# Fitting an antibody Fv to a ComEA family protein

An arginine sits in a short helix of this target, a ComEA family DNA-binding protein from an unclassified Stenotrophomonas, just past a glycine-rich loop. Every structure and binding outcome here is computed, and none has been measured.

Target, possibly a single domain: MGLLLSGAAWTAERININTADAAALEQGLTNVGPVKAQAIVTYRRQHGPFLRVEDLTRVKGIGTATVERNRQRMTVGTRQAPTAAPSRQDVPAPVPRR

Starting Fv: VH: QVQLVQSGAEVKKPGESVKVSCKASGYTSTSDLIHWVRQAPGQGLEWMGWIDLYDGSTQYNEKFKGRVTITADKSTSTAYMELSSLRSEDTAVYYCARERNGNYYWGQGTTVTVSS VL: DIQMTQSPSSLSASVGDRVTITCKASQNVDDDLAWYQQKPGKAPKLLISSASSLQSGVPSRFSGSGSGTDFTLTISSLQPEDFATYFCQQDYDLPFTFGQGTKVEIK

A model of the two together, with the target as the first chain:
């Protein structure tokens, strides 16, 4: 058994609604059961990642109450903040080759 | 399993404040919401707000315009609702309700009477 | 705020009757609609969540239906313990809002 569990470590993390699978969403979000969790995953696969947690309301069955119940438990991930380096525009980067 | 016991009835005058307590017994969870809901005599239910026991964050019905404050003390498993600048229309039974995974556990209610 | 309007506001019925109560939301709430039963001097009791999901321990004579803006609570065969006031509630958007209630009385 190599896993060390610490109460402080698991109380600090938010769930990433763009990368978590349906099981993780269901476990990590209040008032999100298997159907709503799968709907979130399906929606982001079809429409691209959520830009804000509020955009969860675009998923069928998710209203503002569910978003607000979970606001402190969710993240969309981070967009890199502009650096203090030279005067580059803060516009989205070009679409990466992939 | 989870039981909620609220503080006793209060009689107040307009302009005063009231603070109602709601103590959970049986067990506690850090992922629950504690709601406060009131019911004026012969009327329907009105949601006042909640506190998230996970991080202490709150949501309020804007109707109360900053007159309501909801707090919790995890060490005593007790939530509180304070309503300030009381008016006669604040006469109601005040309920706490603990929400966990879509289940609701209600306190017995606390009657607050506001009269001059 | 989403307004919830119940019909009727009261009704009289006999034991064994089929009772139907409706709830209309002023805007779409999907299936985020709950039904509560409340007896005098008691806290509300959740009967149905998500428009049609019967809560544990609630008798099967209770059923809920509908989605979007129009919802129905049905009691298929009214029992003496069912004389109470019934409320719908949406939990789709904040603030949560309740219908004004429907009182079911003995005829």
């Amino acid at each position: 058994m190599g896993l060390l569990l610490s109460g402080a470590a698991w109380t600090a993390e938010r769930i990433n609604i763009n990368t978590a699978d349906a099981a993780a969403l269901e476990q990590g979000l209040t008032n999100v059961g298997p159907v709503k969790a799968q709907a979130i995953v399906t929606y982001r696969r079809q429409h691209g990642p959520f830009l804000r947690v509020e955009d969860l309301t675009r998923v069928k069955g998710i209203g503002t109450a569910t978003v607000e119940r979970n606001r402190q438990r969710m993240t969309v991930g981070t967009r890199q903040a502009p650096t203090a380096a030279p005067s580059r525009q803060d516009v989205p980067a070009p679409v990466p080759r992939r | 399993q989870v039981q909620l016991v609220q503080s006793g009835a209060e009689v107040k005058k307009p302009g005063e404040s009231v603070k109602v307590s709601c103590k959970a017994s049986g067990y506690t969870s850090t992922s629950d919401l504690i709601h406060w809901v009131r019911q004026a005599p012969g009327q329907g239910l009105e949601w006042m707000g909640w506190i998230d026991l996970y991080d202490g964050s709150t949501q309020y019905n804007e109707k109360f315009k900053g007159r309501v404050t909801i707090t919790a003390d995890k060490s005593t498993s007790t939530a509180y609702m304070e309503l300030s600048s009381l008016r006669s229309e604040d006469t109601a039974v005040y309920y706490c309700a603990r929400e966990r995974n879509g289940n609701y556990y209600w306190g017995q209610g606390t009657t607050v009477t506001v009269s001059s | 705020d989403i307004q919830m309007t119940q019909s009727p506001s009261s009704l009289s019925a006999s034991v064994g009757d089929r009772v139907t109560i409706t709830c209309k939301a002023s805007q779409n709430v999907d299936d985020d609609l709950a039904w509560y039963q409340q007896k005098p001097g008691k806290a509300p009791k959740l009967l149905i969540s998500s428009a049609s999901s019967l809560q544990s321990g609630v008798p099967s004579r209770f059923s809920g239906s509908g989605s979007g803006t129009d919802f129905t609570l049905t009691i298929s065969s009214l029992q003496p313990e069912d004389f109470a006031t019934y409320f719908c509630q949406q939990d789709y958007d904040l603030p949560f809002t309740f219908g004004q209630g429907t009182k079911v009385e003995i005829k």

The arginine is R69, and the loop includes G61, I62 and G63. Binder residues carry HC (heavy chain) or LC (light chain), and unprefixed residues are the target's. Numbering is sequential along each chain.

## LC D32I + LC Y92L

Let's talk about LC D32I + LC Y92L. It greatly helps predicted binding. The starting Fv has no reliable pose, but now LC I32 rests on G61, while LC L92 covers G61 through G63 and hydrogen-bonds, backbone to backbone, with T64 and A65. Aliphatic side chains plausibly suit the exposed glycine backbone, though neither replacement can be credited alone. This becomes the current lead.

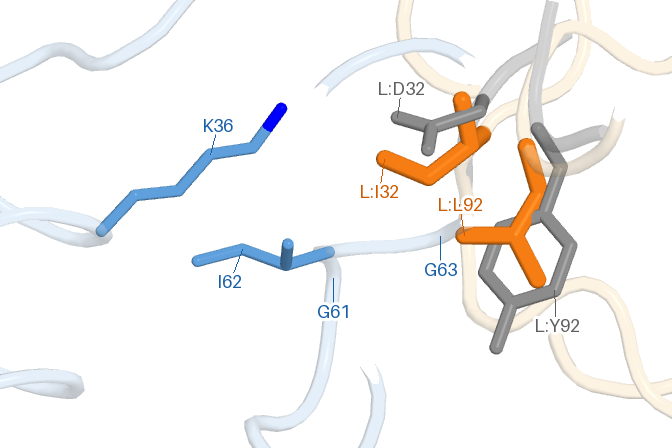
LC Y92L and LC D32I near target G61, I62 and G63, with old side chains gray, new ones orange and target residues blue. Only one of the repeated predictions is pictured each time, with dashes for its possible hydrogen bonds; the text counts only contacts that most of the models share.

## LC L92Y + LC L94S

LC L92Y + LC L94S on the target: probable large impairment. No dependable pose remains. In the current lead, LC L92 covers the loop and LC L94 lies against A65 and E68. Tyrosine may be too bulky for the first job, and serine too small for the second.

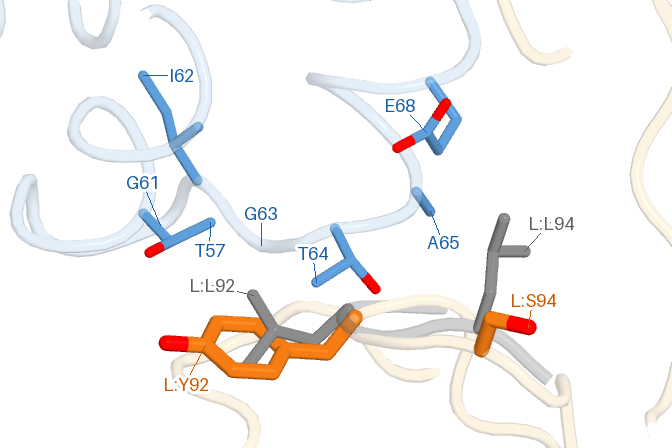
LC L92Y and LC L94S laid onto the earlier pose, near target G61 through A65 and E68.

## HC L33E + LC F96W

What is modeled here is HC L33E + LC F96W, and it appears to impair binding severely. HC L33 normally touches R69, and LC F96 touches A65. Glutamate could in principle pair with the arginine, but no convincing pose emerges. Burying a charge or crowding A65 might be responsible.

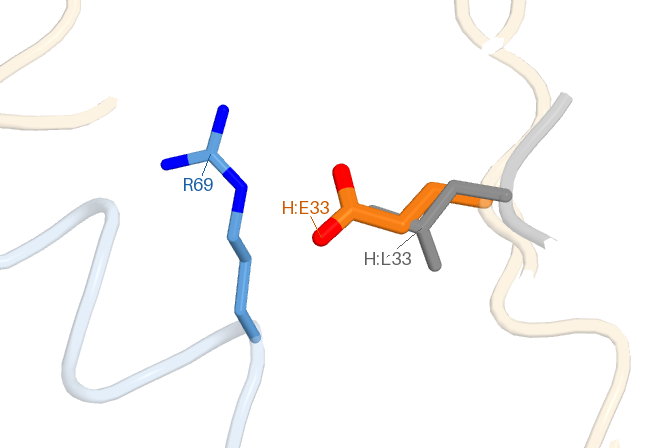
HC L33E laid onto the earlier pose beside target R69.

## HC S31Q + LC L92N

In the HC S31Q + LC L92N variant, the predicted hold is much weaker. HC Q31 only grazes R73, as serine did. LC N92 keeps the backbone bonds but loses leucine's packing across the loop, suggesting that the nonpolar side chain matters. The pose shifts: LC I32 reaches I62, LC D93 trades the backbone of T64 for its side chain, and LC L94 loses its bond to T64.

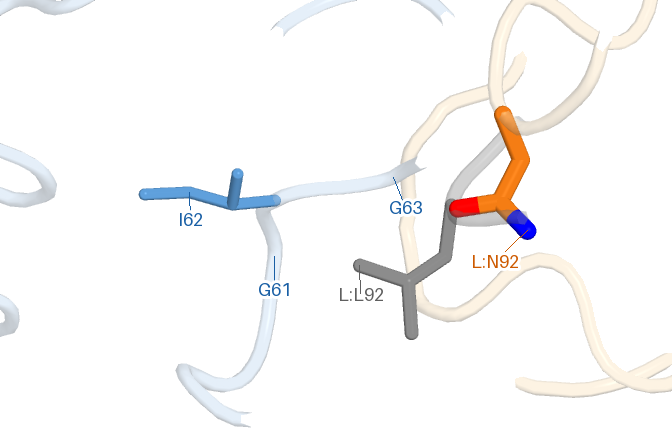
LC L92N beside target G61, I62 and G63.

## HC S31A + HC Y104R

Now take HC S31A + HC Y104R. It hurts predicted binding. Alanine gives up a marginal contact with R73. HC Y104 hydrogen-bonds to R69 in the current lead, whereas HC R104 puts a positive charge beside it, so repulsion is a reasonable suspect.

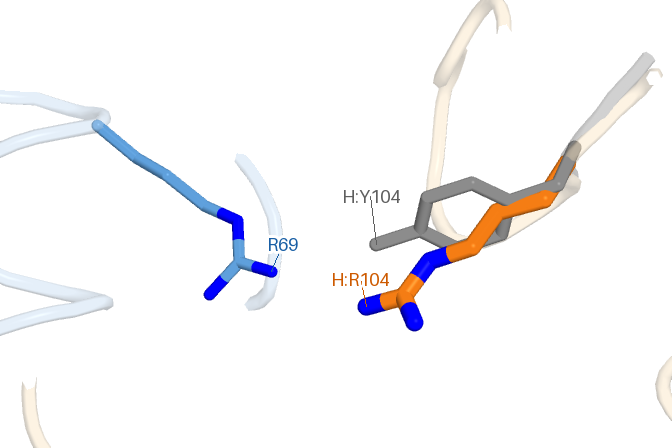
HC Y104R near target R69, with the old binder laid onto the new pose.

## HC D52N + LC L94M

HC D52N + LC L94M on the target: probable major impairment. The salt bridge from HC D52 to R73 disappears, and neutral asparagine merely brushes R69. LC M94 preserves leucine's contacts with T64, A65 and E68, and LC D93 gains a hydrogen bond to T64. That points toward the missing charge as the likelier cause.

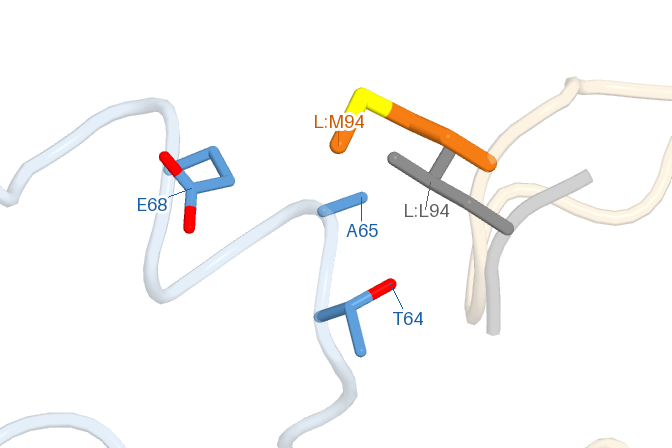
LC L94M beside target T64, A65 and E68.

## LC D30Y + LC L94N

Modeled next is LC D30Y + LC L94N, which appears to impair binding sharply. The pose becomes uncertain. Tyrosine probably cannot reproduce the short hydrogen-bonding reach from LC D30 to the G61 backbone, and asparagine offers A65 and E68 less nonpolar surface than leucine.

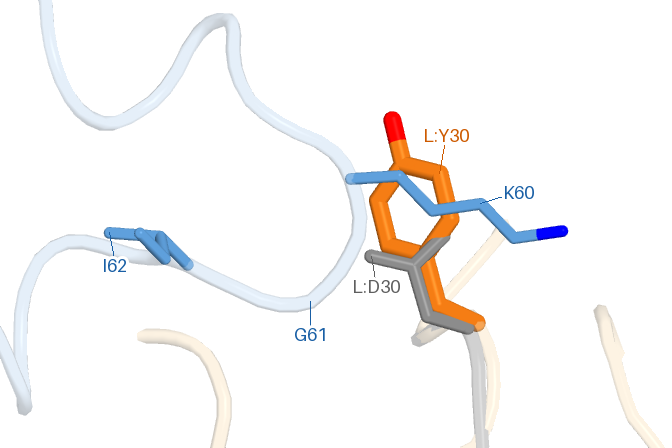
LC D30Y laid onto the earlier pose near target K60, G61 and I62.

## HC W50V + HC D55F

With HC W50V + HC D55F, the computed hold is far weaker. There is no trustworthy pose to inspect. HC W50 spans E68 and R69 in the current lead, which little valine is unlikely to manage. HC D55 only skims Q72, so phenylalanine's role is unclear.

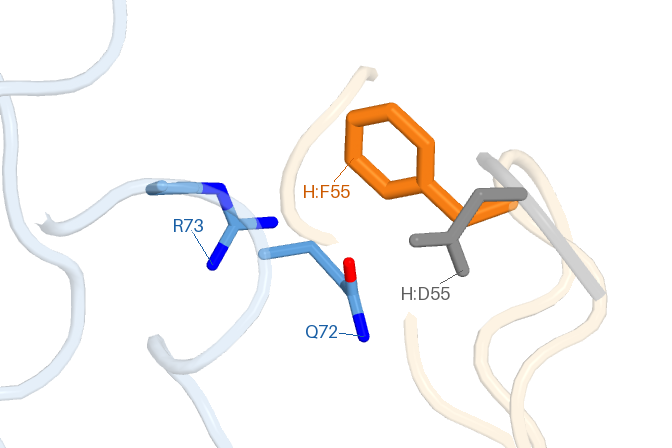
HC D55F laid onto the earlier pose near target Q72 and R73.

## HC L33W + HC Q59R

Consider HC L33W + HC Q59R. It badly hurts predicted binding. Again the pose is unresolved. Tryptophan may overfill leucine's place against R69. Arginine looks like a natural partner for E68, but may be too long to substitute for the packing and hydrogen bond that HC Q59 makes there.

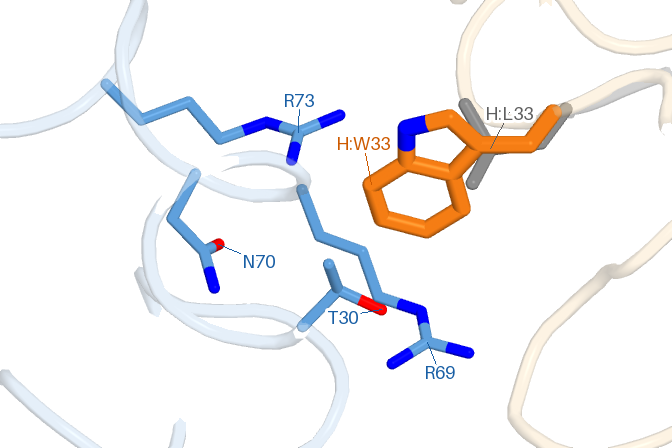
HC L33W laid onto the earlier pose near target T30, R69, N70 and R73.

## HC L33V + LC D30S

HC L33V + LC D30S on the target: probable large impairment. HC V33 loses contact with R69, and LC S30 loses G61, presumably because each is too short. The pose shifts, and the hydrogen bond from HC Y104 to R69 goes too.

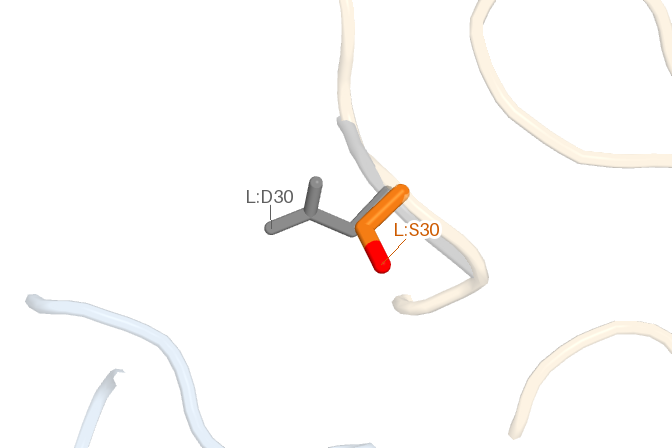
LC D30S, with the old binder laid onto the new pose and no target residue close enough to draw.

## HC L33F + HC Y104I

This model carries HC L33F + HC Y104I, and it appears to enhance binding. HC F33 sits against R69 as leucine did, while HC I104 gives up tyrosine's hydrogen bond and makes no lasting contact. A flat ring may suit arginine better without tryptophan's bulk, although the contacts alone don't explain the gain. Both replacements enter the current lead.

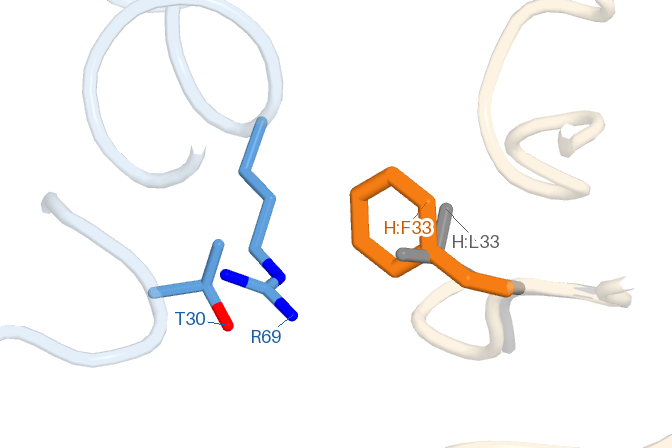
HC L33F near target T30 and R69, with the old binder laid onto the new pose.

## HC Y54G + HC D55K

In the HC Y54G + HC D55K variant, the predicted hold is weaker. Glycine drops tyrosine's faint contacts with A12 and R73. HC K55 leans on Q72, just as aspartate does in the current lead, but reversing the charge near R73 may be unfavorable.

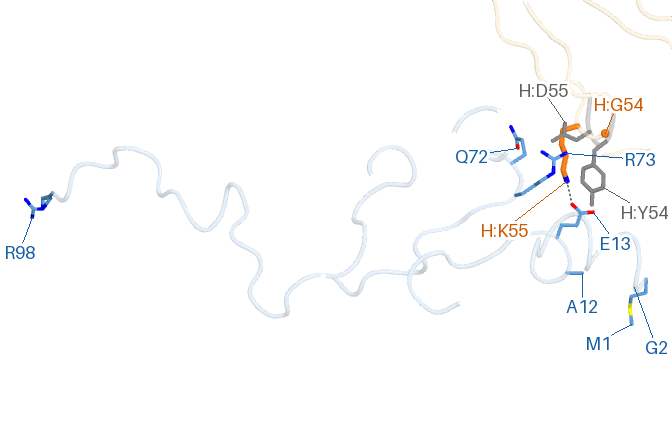
HC D55K and HC Y54G with target residues including A12, Q72 and R73.

## HC D55K + HC I104Y

Let's look at HC D55K + HC I104Y. It hurts predicted binding. Lysine again retains the Q72 contact, and the restored HC Y104 only brushes R69 without recovering its hydrogen bond. Either could contribute, but HC D55K is shared with the previous setback.

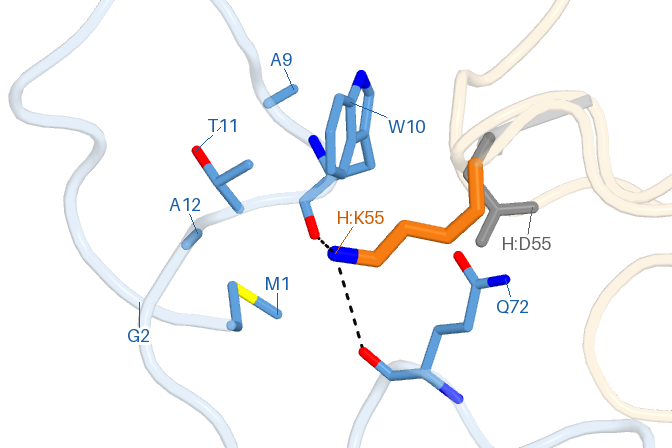
HC D55K with target residues including W10, A12 and Q72.

## HC D55K + LC S52T

HC D55K + LC S52T on the target: probable severe impairment. HC K55 still meets Q72, and neither serine nor threonine at LC 52 holds a target contact. LC D93 even gains a bond to T64, and LC F96 reaches R69. Suspicion falls on lysine's charge, though the contacts don't explain so large a drop.

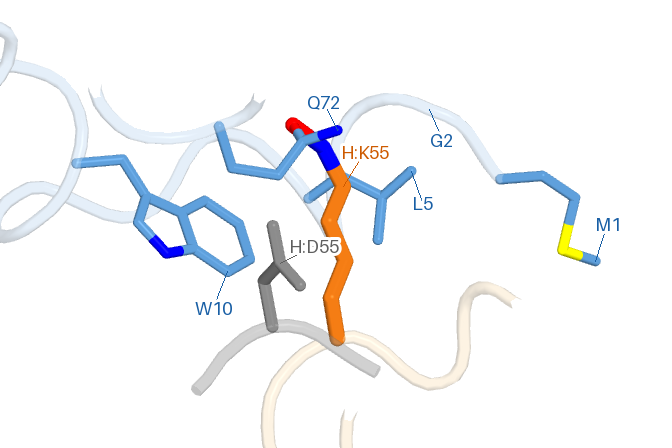
HC D55K with target residues including W10 and Q72.

## HC Y54G + LC F96L

What is modeled here is HC Y54G + LC F96L, and it appears to enhance binding. HC G54 again sheds the faint A12 and R73 contacts, and LC L96 only grazes A65 and R69, where phenylalanine pressed on A65. Meanwhile HC W50 gains contact with A65, and LC D93 adds a hydrogen bond to T64. The smaller side chains may let their neighbors settle closer. This becomes the current lead.

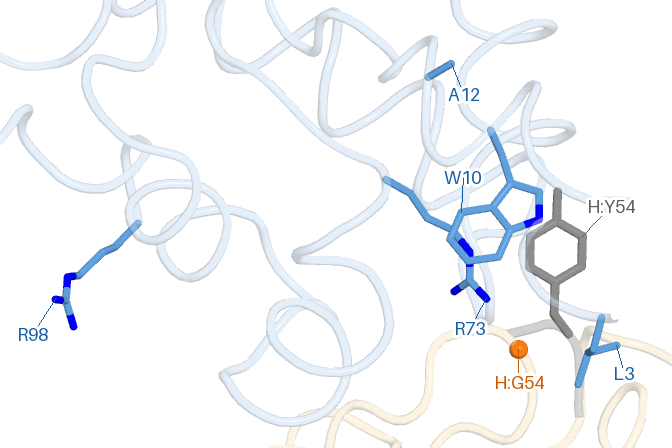
HC Y54G with target residues including W10, A12 and R73.

## The resulting design

The best design combines HC L33F + HC Y54G + HC Y104I with LC D32I + LC Y92L + LC F96L. Its interface is confidently modeled, and its predicted binding is far better than the start's.

Final Fv: VH: QVQLVQSGAEVKKPGESVKVSCKASGYTSTSDFIHWVRQAPGQGLEWMGWIDLGDGSTQYNEKFKGRVTITADKSTSTAYMELSSLRSEDTAVYYCARERNGNIYWGQGTTVTVSS VL: DIQMTQSPSSLSASVGDRVTITCKASQNVDDILAWYQQKPGKAPKLLISSASSLQSGVPSRFSGSGSGTDFTLTISSLQPEDFATYFCQQDLDLPLTFGQGTKVEIK

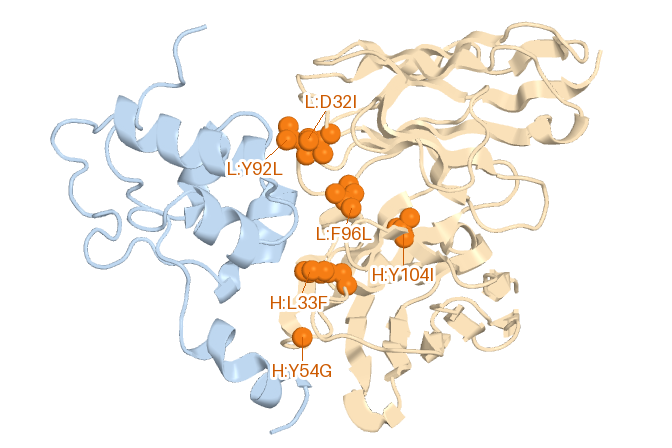
The whole final complex, with the target pale blue, the binder pale orange and side chains that differ from the start as orange spheres.

## What this target wants

The predictions favor surrounding R69 with aromatic rings, HC F33 and HC W50, and salt-bridging acids, HC E99 and LC D91. Further along the helix, they favor HC D52 pairing with R73, HC D55 beside Q72, and HC Q59 hydrogen-bonding to E68.

At the loop, they favor aliphatic LC I32 and LC L92, with LC D30 bonding to the G61 backbone. LC L92, LC D93 and LC L94 anchor the helix start through hydrogen bonds around T64 and A65, and LC L94 also covers A65 and E68.

The models argue against positive charge at HC 55 or HC 104, neutralizing HC D52, shrinking HC W50, and polar replacements for the leucines at LC 92 and LC 94. At HC 33, variants with valine, glutamate or tryptophan all fare poorly. Because every replacement is tested with a partner, these single-position preferences remain inferences.